Engineer: The starting design is a 68-residue minibinder against a DUF1508 domain-containing protein from Catenulispora.

The target sequence is MPAALVVRSAQDGELTWVLLAANGRPLARSASAYRTDEALVAAWRELVVDRDALSIRLGRDGSGPDWWWTAALPARSTGGPGGRGRRGGTGPGDGAVVARSARGYLRPDQCRSGASGFLSALSGFSSRLR

The binder starts as SVTVEVRLGPGERVLVMVDGAPALVRPRLRPDASPGTTVRATVRDASGRRYRYVAEHLPDDWVRIRVR

Predicted complex (target, then binder):
């Protein structure tokens, strides 16, 4: 039943990931490309560790009919206890988008359910970190 | 042991969590292998720790990977 993280190489050699449900359906994909295995794995670990800080936004891309979601982590300058007085973020969109929906959805409630499935899959990975 | 079943395209790898550490596994299965074909190999995590795995070819480009 666990989700699986698959790593793909693009034509230019850059790496991306896609998170698949147990039935093989894509749940999410990386928002960025990575130059090395180490960078991809480190970013994935951070995503899993800091998943409770993710901010999910729903929207439509251009004038198309589909809904999409993105997941962002807060700006690093707001991380940790010592960042309390620091304005790491100054408004909406300050965080770094780290993941996005793997597909478009016809309805916003379906898109939100997709994002919930992604978050649930991340929780499964966190139980295996140590 | 950890078991993952996943559909993989050519050259794709899967991240497997073993003892809390991620390892990227390329199953090393031939693309034209019959379902049921297995390969035994090793993989290293970021700290250099080695794990044995068995990759089994399943129908429709699915693979089953078991890491010990």
């Amino acid at each position: 039943m666990p989700a699986a993280l698959v790593v793909r190489s693009a034509q230019d050699g850059e790496l991306t990931w896609v998170l698949l449900a147990a039935n093989g359906r894509p749940l999410a994909r990386s928002a960025s490309a990575y130059r090395t295995d180490e960078a991809l794995v480190a970013a994935w670990r951070e995503l899993v560790v800091d998943r409770d800080a993710l901010s999910i936004r729903l929207g439509r891309d251009g004038s198309g009919p589909d809904w999409w979601w993105t997941a962002a982590l807060p700006a690093r300058s707001t991380g940790g206890p010592g960042g309390r007085g620091r304005r790491g973020g100054t408004g909406p969109g300050d965080g770094a988008v780290v993941a996005r929906s793997a597909r478009g959805y016809l309805r916003p409630d379906q898109c939100r359910s997709g994002a919930s499935g992604f978050l649930s899959a991340l929780s499964g990975f966190s139980s295996r970190l140590r | 042991s950890v078991t993952v079943e996943v559909r993989l395209g050519p050259g794709e790898r899967v991240l497997v969590m073993v003892d809390g550490a991620p390892a990227l596994v390329r199953p090393r299965l031939r693309p034209d292998a019959s379902p049921g074909t297995t390969v035994r190999a090793t993989v290293r995590d970021a700290s250099g720790r080695r794990y044995r795995y068995v990759a089994e070819h399943l129908p429709d480009d699915w693979v089953r990977i078991r890491v010990r």

How does it sit?

Analyst: Every structure and binding effect here is computed, with nothing measured. The binder's second strand pairs with a target strand, Arg13 and Leu15 making backbone hydrogen bonds to target Val7 and Leu5. Binder Glu12 and Arg13 form salt bridges with target Arg8 and Asp37, respectively, while binder Met17, Pro22 and Leu24 rest against the target's helices.

Engineer: What about the binder loop swaps leucine 8 to valine, glutamate 12 to arginine, aspartate 19 to glutamate and glycine 20 to isoleucine?

Analyst: Predicted affinity is far lower, and no reliable pose emerges. A positive charge replaces the partner of target Arg8, so repulsion is plausible, though any of the swaps could contribute.

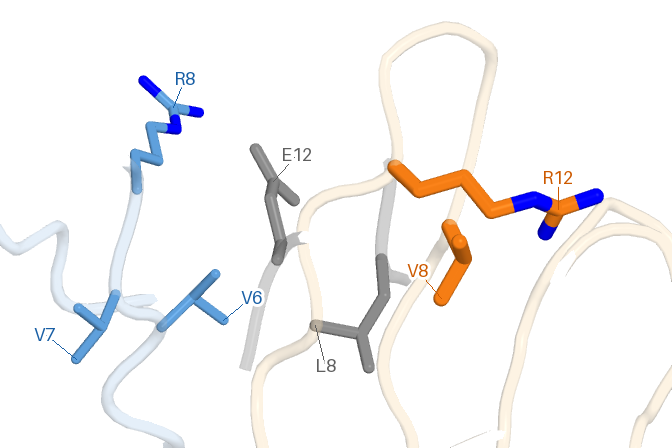
Glutamate 12 to arginine and leucine 8 to valine, overlaid on the earlier pose near target Val6 and Arg8, with old side chains gray, new orange and target residues blue. The close-ups each come from a single predicted structure, whose polar contacts are dashed; only those that persist from model to model count as bonds in the text.

Engineer: And in the strands, methionine 17 to tryptophan with leucine 24 to asparagine?

Analyst: That is predicted to be deleterious. The large ring reaches target Leu5 and Trp44, but binder Leu15 loses its packing on Trp44, perhaps through crowding. Polar Asn24 gives up target Val41 and only grazes Asp37.

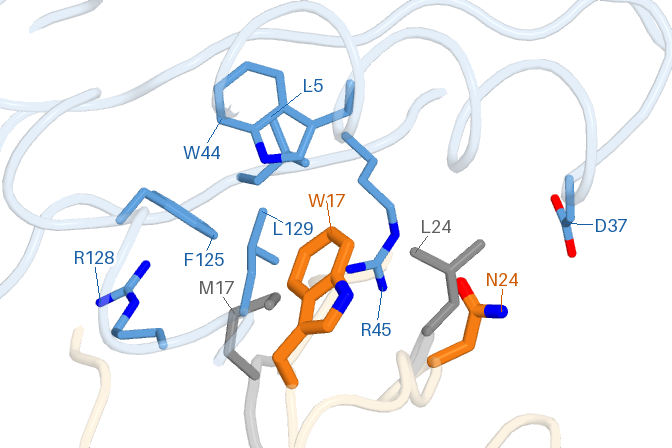
Methionine 17 to tryptophan and leucine 24 to asparagine, with target Asp37, Trp44 and Phe125.

Engineer: Leucine 8 to isoleucine, glutamate 12 to arginine and arginine 13 to lysine?

Analyst: This design comes out far behind in the prediction, without a trustworthy pose. The other swaps are conservative, so suspicion falls on reversing the charge beside target Arg8.

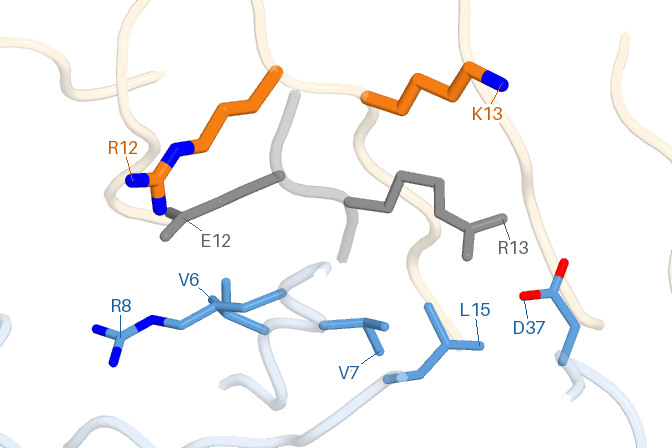
Arginine 13 to lysine and glutamate 12 to arginine, overlaid near target Arg8 and Asp37.

Engineer: On the pairing strand, valine 14 to lysine and methionine 17 to isoleucine?

Analyst: They are expected to reduce affinity sharply. Yet Ile17 keeps methionine's contacts with target Phe125, Arg128 and Leu129, and Lys14 packs against target Ala4. The contacts don't explain the drop.

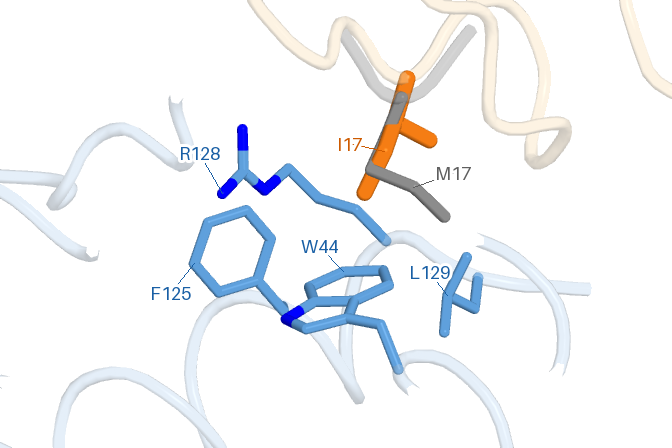
Methionine 17 to isoleucine, with target Phe125, Arg128 and Leu129.

Engineer: Valine 6 to leucine, arginine 13 to glutamine, leucine 15 to isoleucine and aspartate 19 to serine?

Analyst: The set is predicted to be strongly deleterious, leaving the pose uncertain. Binder Leu15 packs on target Leu5 and Trp44, and a side chain branching nearer the backbone may fit poorly there.

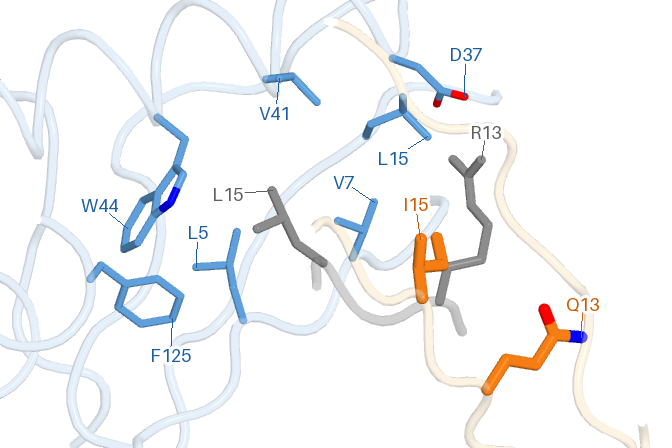
Leucine 15 to isoleucine and arginine 13 to glutamine, overlaid near target Leu5, Asp37 and Trp44.

Engineer: How do valine 6 to arginine, glutamate 12 to lysine and leucine 15 to tryptophan fare?

Analyst: Predicted affinity is much lower, with no dependable pose. Charge replaces the valine against target Ala4, lysine may repel target Arg8, and tryptophan may overfill leucine's space. These effects can't be separated.

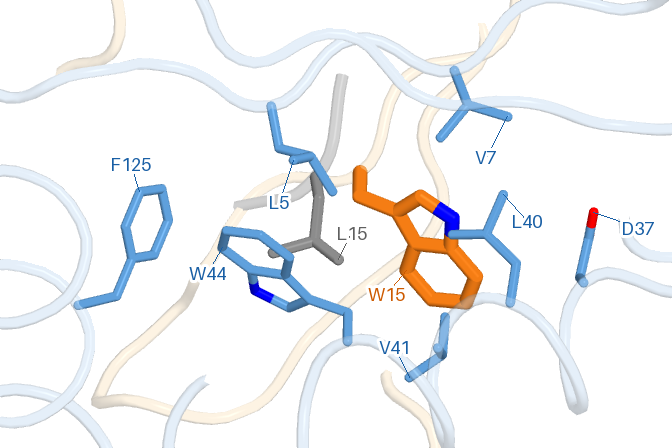
Leucine 15 to tryptophan, overlaid near target Leu5, Val41 and Trp44.

Engineer: Glutamate 12 to leucine with leucine 15 to methionine?

Analyst: The pair comes out far behind in the prediction, and no clear pose forms. Leucine cannot make the salt bridge to target Arg8, and flexible methionine may sit less snugly against target Trp44.

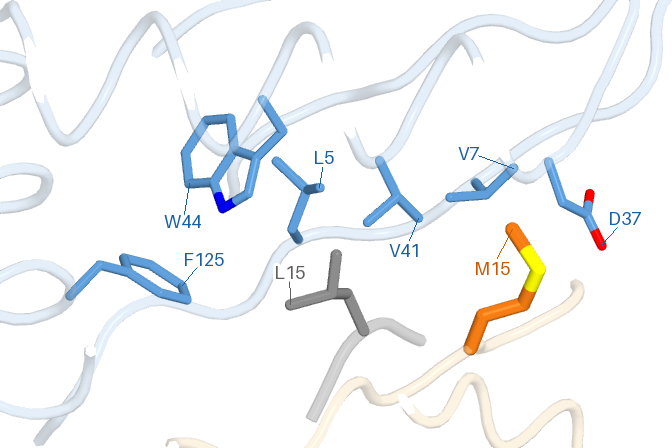
Leucine 15 to methionine, overlaid near target Leu5 and Trp44.

Engineer: Glutamate 12 to aspartate, arginine 13 to leucine, methionine 17 to leucine and alanine 21 to arginine?

Analyst: Together they are expected to enhance affinity, and become the running best. Asp12 keeps the bridge to target Arg8. Leu13 retains its backbone bond and trades the target Asp37 bridge for packing on Val7, so that bridge appears dispensable. Leu17 touches target Arg128 and Leu129, Arg21 makes no lasting contact, and binder Gly20 now bonds to target Arg130's backbone. No single swap can be credited.

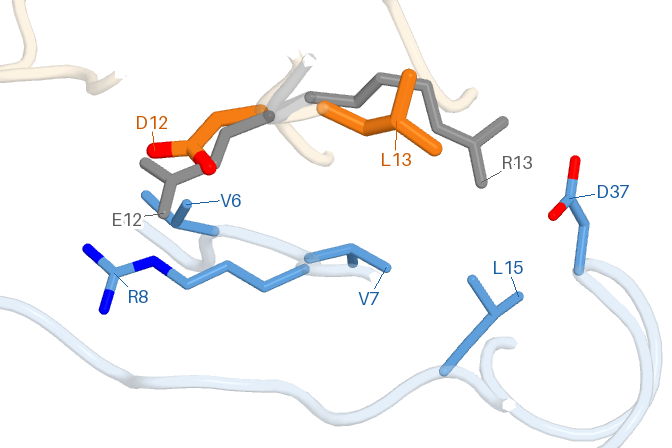
Arginine 13 to leucine and glutamate 12 to aspartate, with target Val7, Arg8 and Asp37.

Engineer: From there, valine 14 to leucine and leucine 17 to phenylalanine?

Analyst: Predicted affinity is lower. Leu14 only skims the target. Phe17 shifts from target Arg128 toward Trp44 and Arg45, and binder Leu15 loses Trp44, as it does alongside tryptophan. An aromatic ring may displace its neighbor.

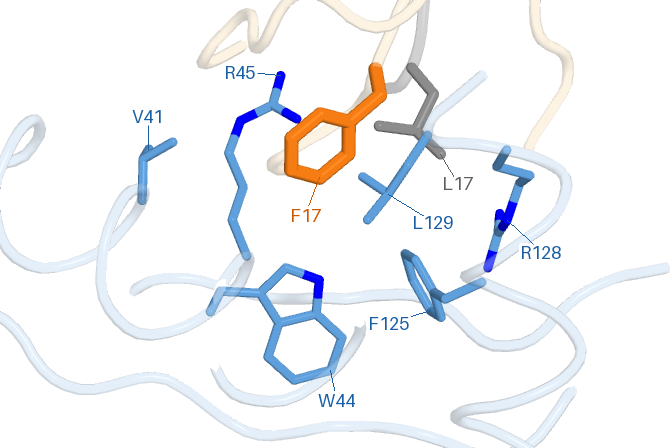
Leucine 17 to phenylalanine, with target Trp44, Arg45 and Leu129.

Engineer: Alanine 41 to glycine in the fourth strand, with alanine 46 to leucine in a loop?

Analyst: This is predicted to be beneficial, giving a new running best. Neither alanine contacts the target steadily, nor does Gly41, but Leu46 reaches target Glu38 and Val41. Added nonpolar packing on that helix is the likelier cause, though it isn't isolated.

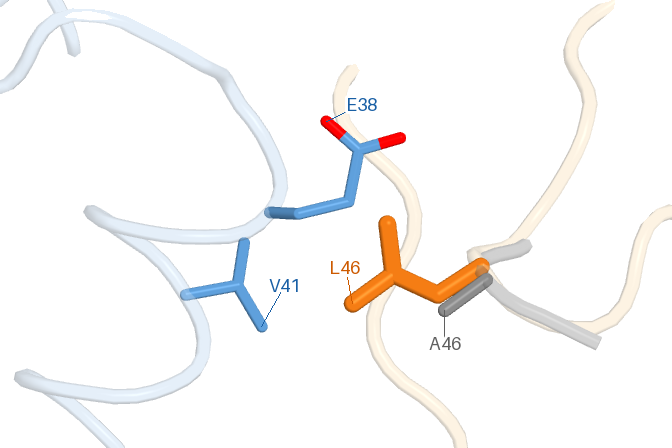
Alanine 46 to leucine, with target Glu38 and Val41.

Engineer: Arginine 7 to glutamine, aspartate 12 to leucine, leucine 13 to phenylalanine and glycine 20 to asparagine?

Analyst: They are expected to reduce affinity greatly, and the pose becomes unreliable. The acid facing target Arg8 disappears, and both residues that bond to the backbones of target Val7 and Arg130 grow bulkier. Any of these could matter.

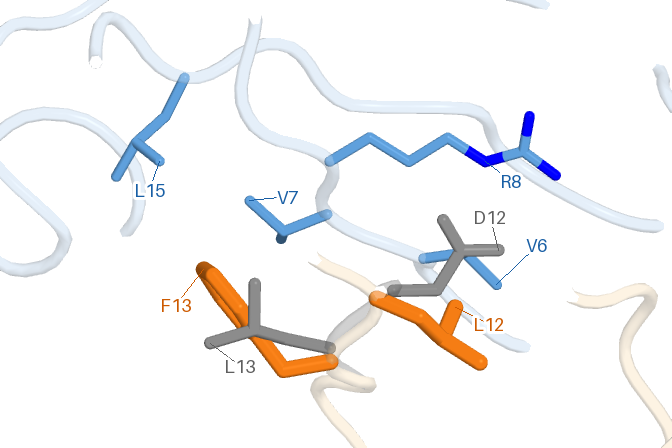
Leucine 13 to phenylalanine and aspartate 12 to leucine, with target Val7 and Arg8.

Engineer: Arginine 7 to isoleucine, valine 14 to alanine, leucine 17 to aspartate and leucine 24 to asparagine?

Analyst: That design falls far behind in the prediction, with no settled pose. The leucines covering target Phe125, Leu129, Val7 and Val41 turn polar, which plausibly costs hydrophobic packing.

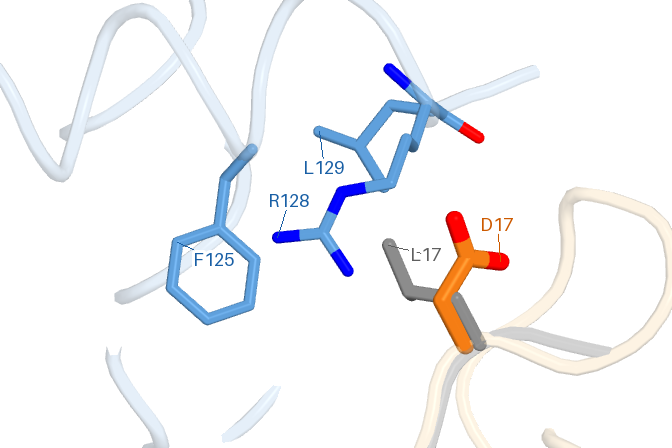
Leucine 17 to aspartate, overlaid near target Phe125, Arg128 and Leu129.

Engineer: Around the first strand, glutamate 5 to valine, leucine 8 to methionine and glycine 9 to alanine?

Analyst: Predicted affinity is higher, so these join the running best. Val5 packs on target Met1 as glutamate does, and may suit that nonpolar neighbor better. But Met8 gives up target Val6, Ala9 makes no lasting contact, and binder Leu17 loses target Leu129, so the gain is largely unexplained.

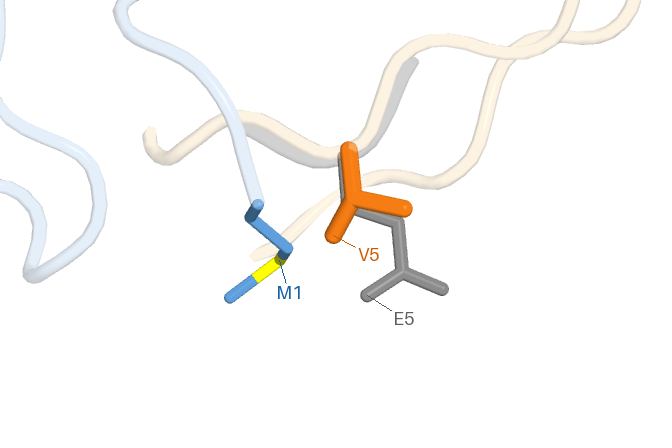
Glutamate 5 to valine, with target Met1.

Engineer: Leucine 17 to aspartate with glycine 20 to aspartate?

Analyst: The pair is predicted to be deleterious. Asp17 gains a salt bridge to target Arg45 but abandons Phe125 and Arg128, and binder residues 19 and 20 lose their hydrogen bonds to target Arg130. The new bridge apparently doesn't repay those losses.

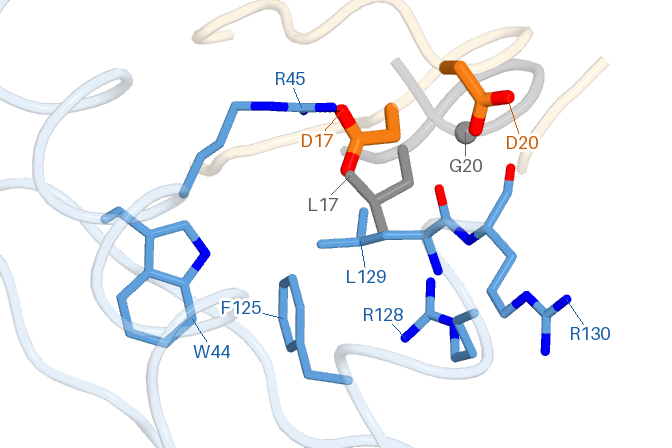
Leucine 17 and glycine 20 to aspartate, with target Arg45, Phe125 and Arg130.

Engineer: Glycine 20 to alanine and leucine 24 to methionine?

Analyst: They come out behind in the prediction. Ala20 packs on target Leu129 and Arg130, but the loop's hydrogen bonds to Arg130 go again, suggesting its shape depends on glycine. Met24 also trades target Val41 for Val7.

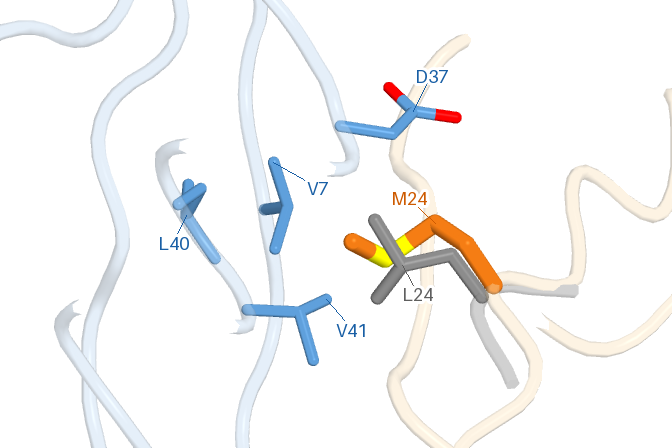
Leucine 24 to methionine, with target Val7, Asp37 and Val41.

Engineer: Valine 5 to isoleucine and arginine 21 to glutamine?

Analyst: These are predicted to be neutral and aren't carried forward. Ile5 keeps the packing on target Met1, and Gln21 adds a hydrogen bond to target Arg45 without evident benefit.

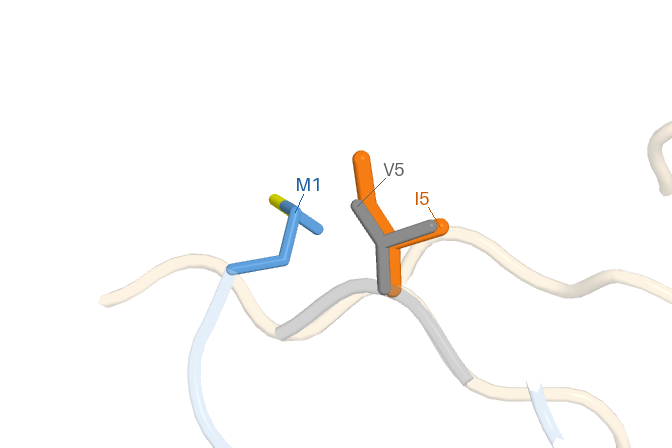
Valine 5 to isoleucine, with target Met1.

Engineer: Valine 5 to leucine, arginine 7 to tyrosine, aspartate 12 to glutamine and valine 14 to methionine?

Analyst: Predicted affinity is far lower, and the pose is in doubt. Glutamine can hydrogen-bond but lacks the charge to pair with target Arg8, a likely contributor among the changes.

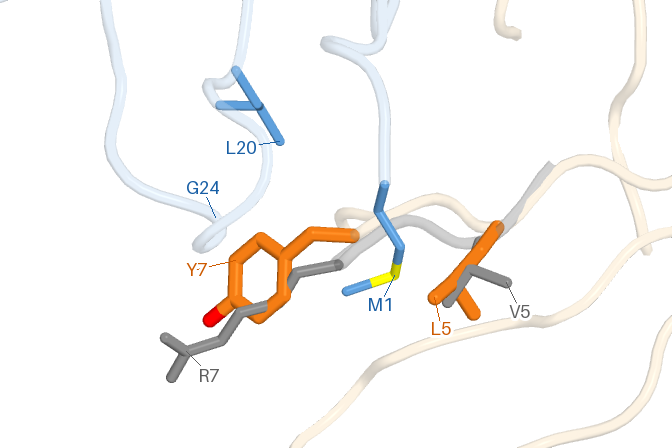
Arginine 7 to tyrosine and valine 5 to leucine, overlaid near target Met1 and Leu20.

Engineer: Which design is best overall?

Analyst: The one carrying Val5, Met8, Ala9, Asp12, Leu13, Leu17, Arg21, Gly41 and Leu46. Its predicted affinity is far higher than the start's, with a confidently modelled interface.

Its sequence is SVTVVVRMAPGDLVLVLVDGRPALVRPRLRPDASPGTTVRGTVRDLSGRRYRYVAEHLPDDWVRIRVR

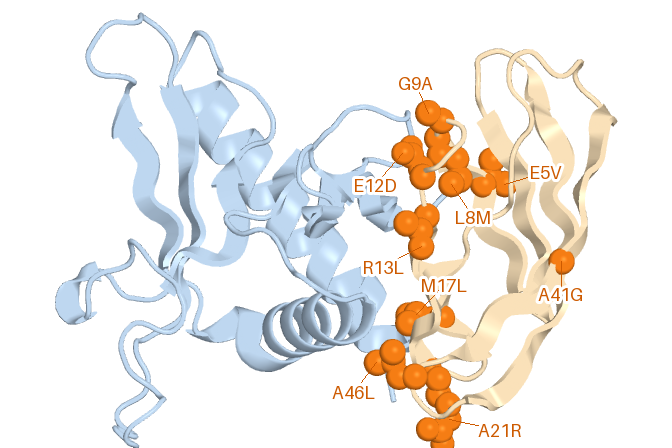
The final complex, target pale blue and binder pale orange, with side chains that differ from the start as orange spheres.

Engineer: What does this target want from a binder?

Analyst: The predictions favor strand pairing through binder positions 13 and 15, with leucines against target Val7, Leu5 and Trp44, and an acid at 12 facing target Arg8. They favor leucine at 17 by target Phe125, leucines at 24 and 46 around target Val41, and glycine at 20, whose loop bonds to target Arg130. Binder Val5, Val6, Pro22 and Trp62 add packing on target Met1, Ala4, Val41 and Asn23, respectively.

They disfavor losing the acid at 12, rings or aspartate at 17, and replacing binder Val14, Leu15, Gly20 or Leu24. Every design changes several residues at once, so each preference remains an inference.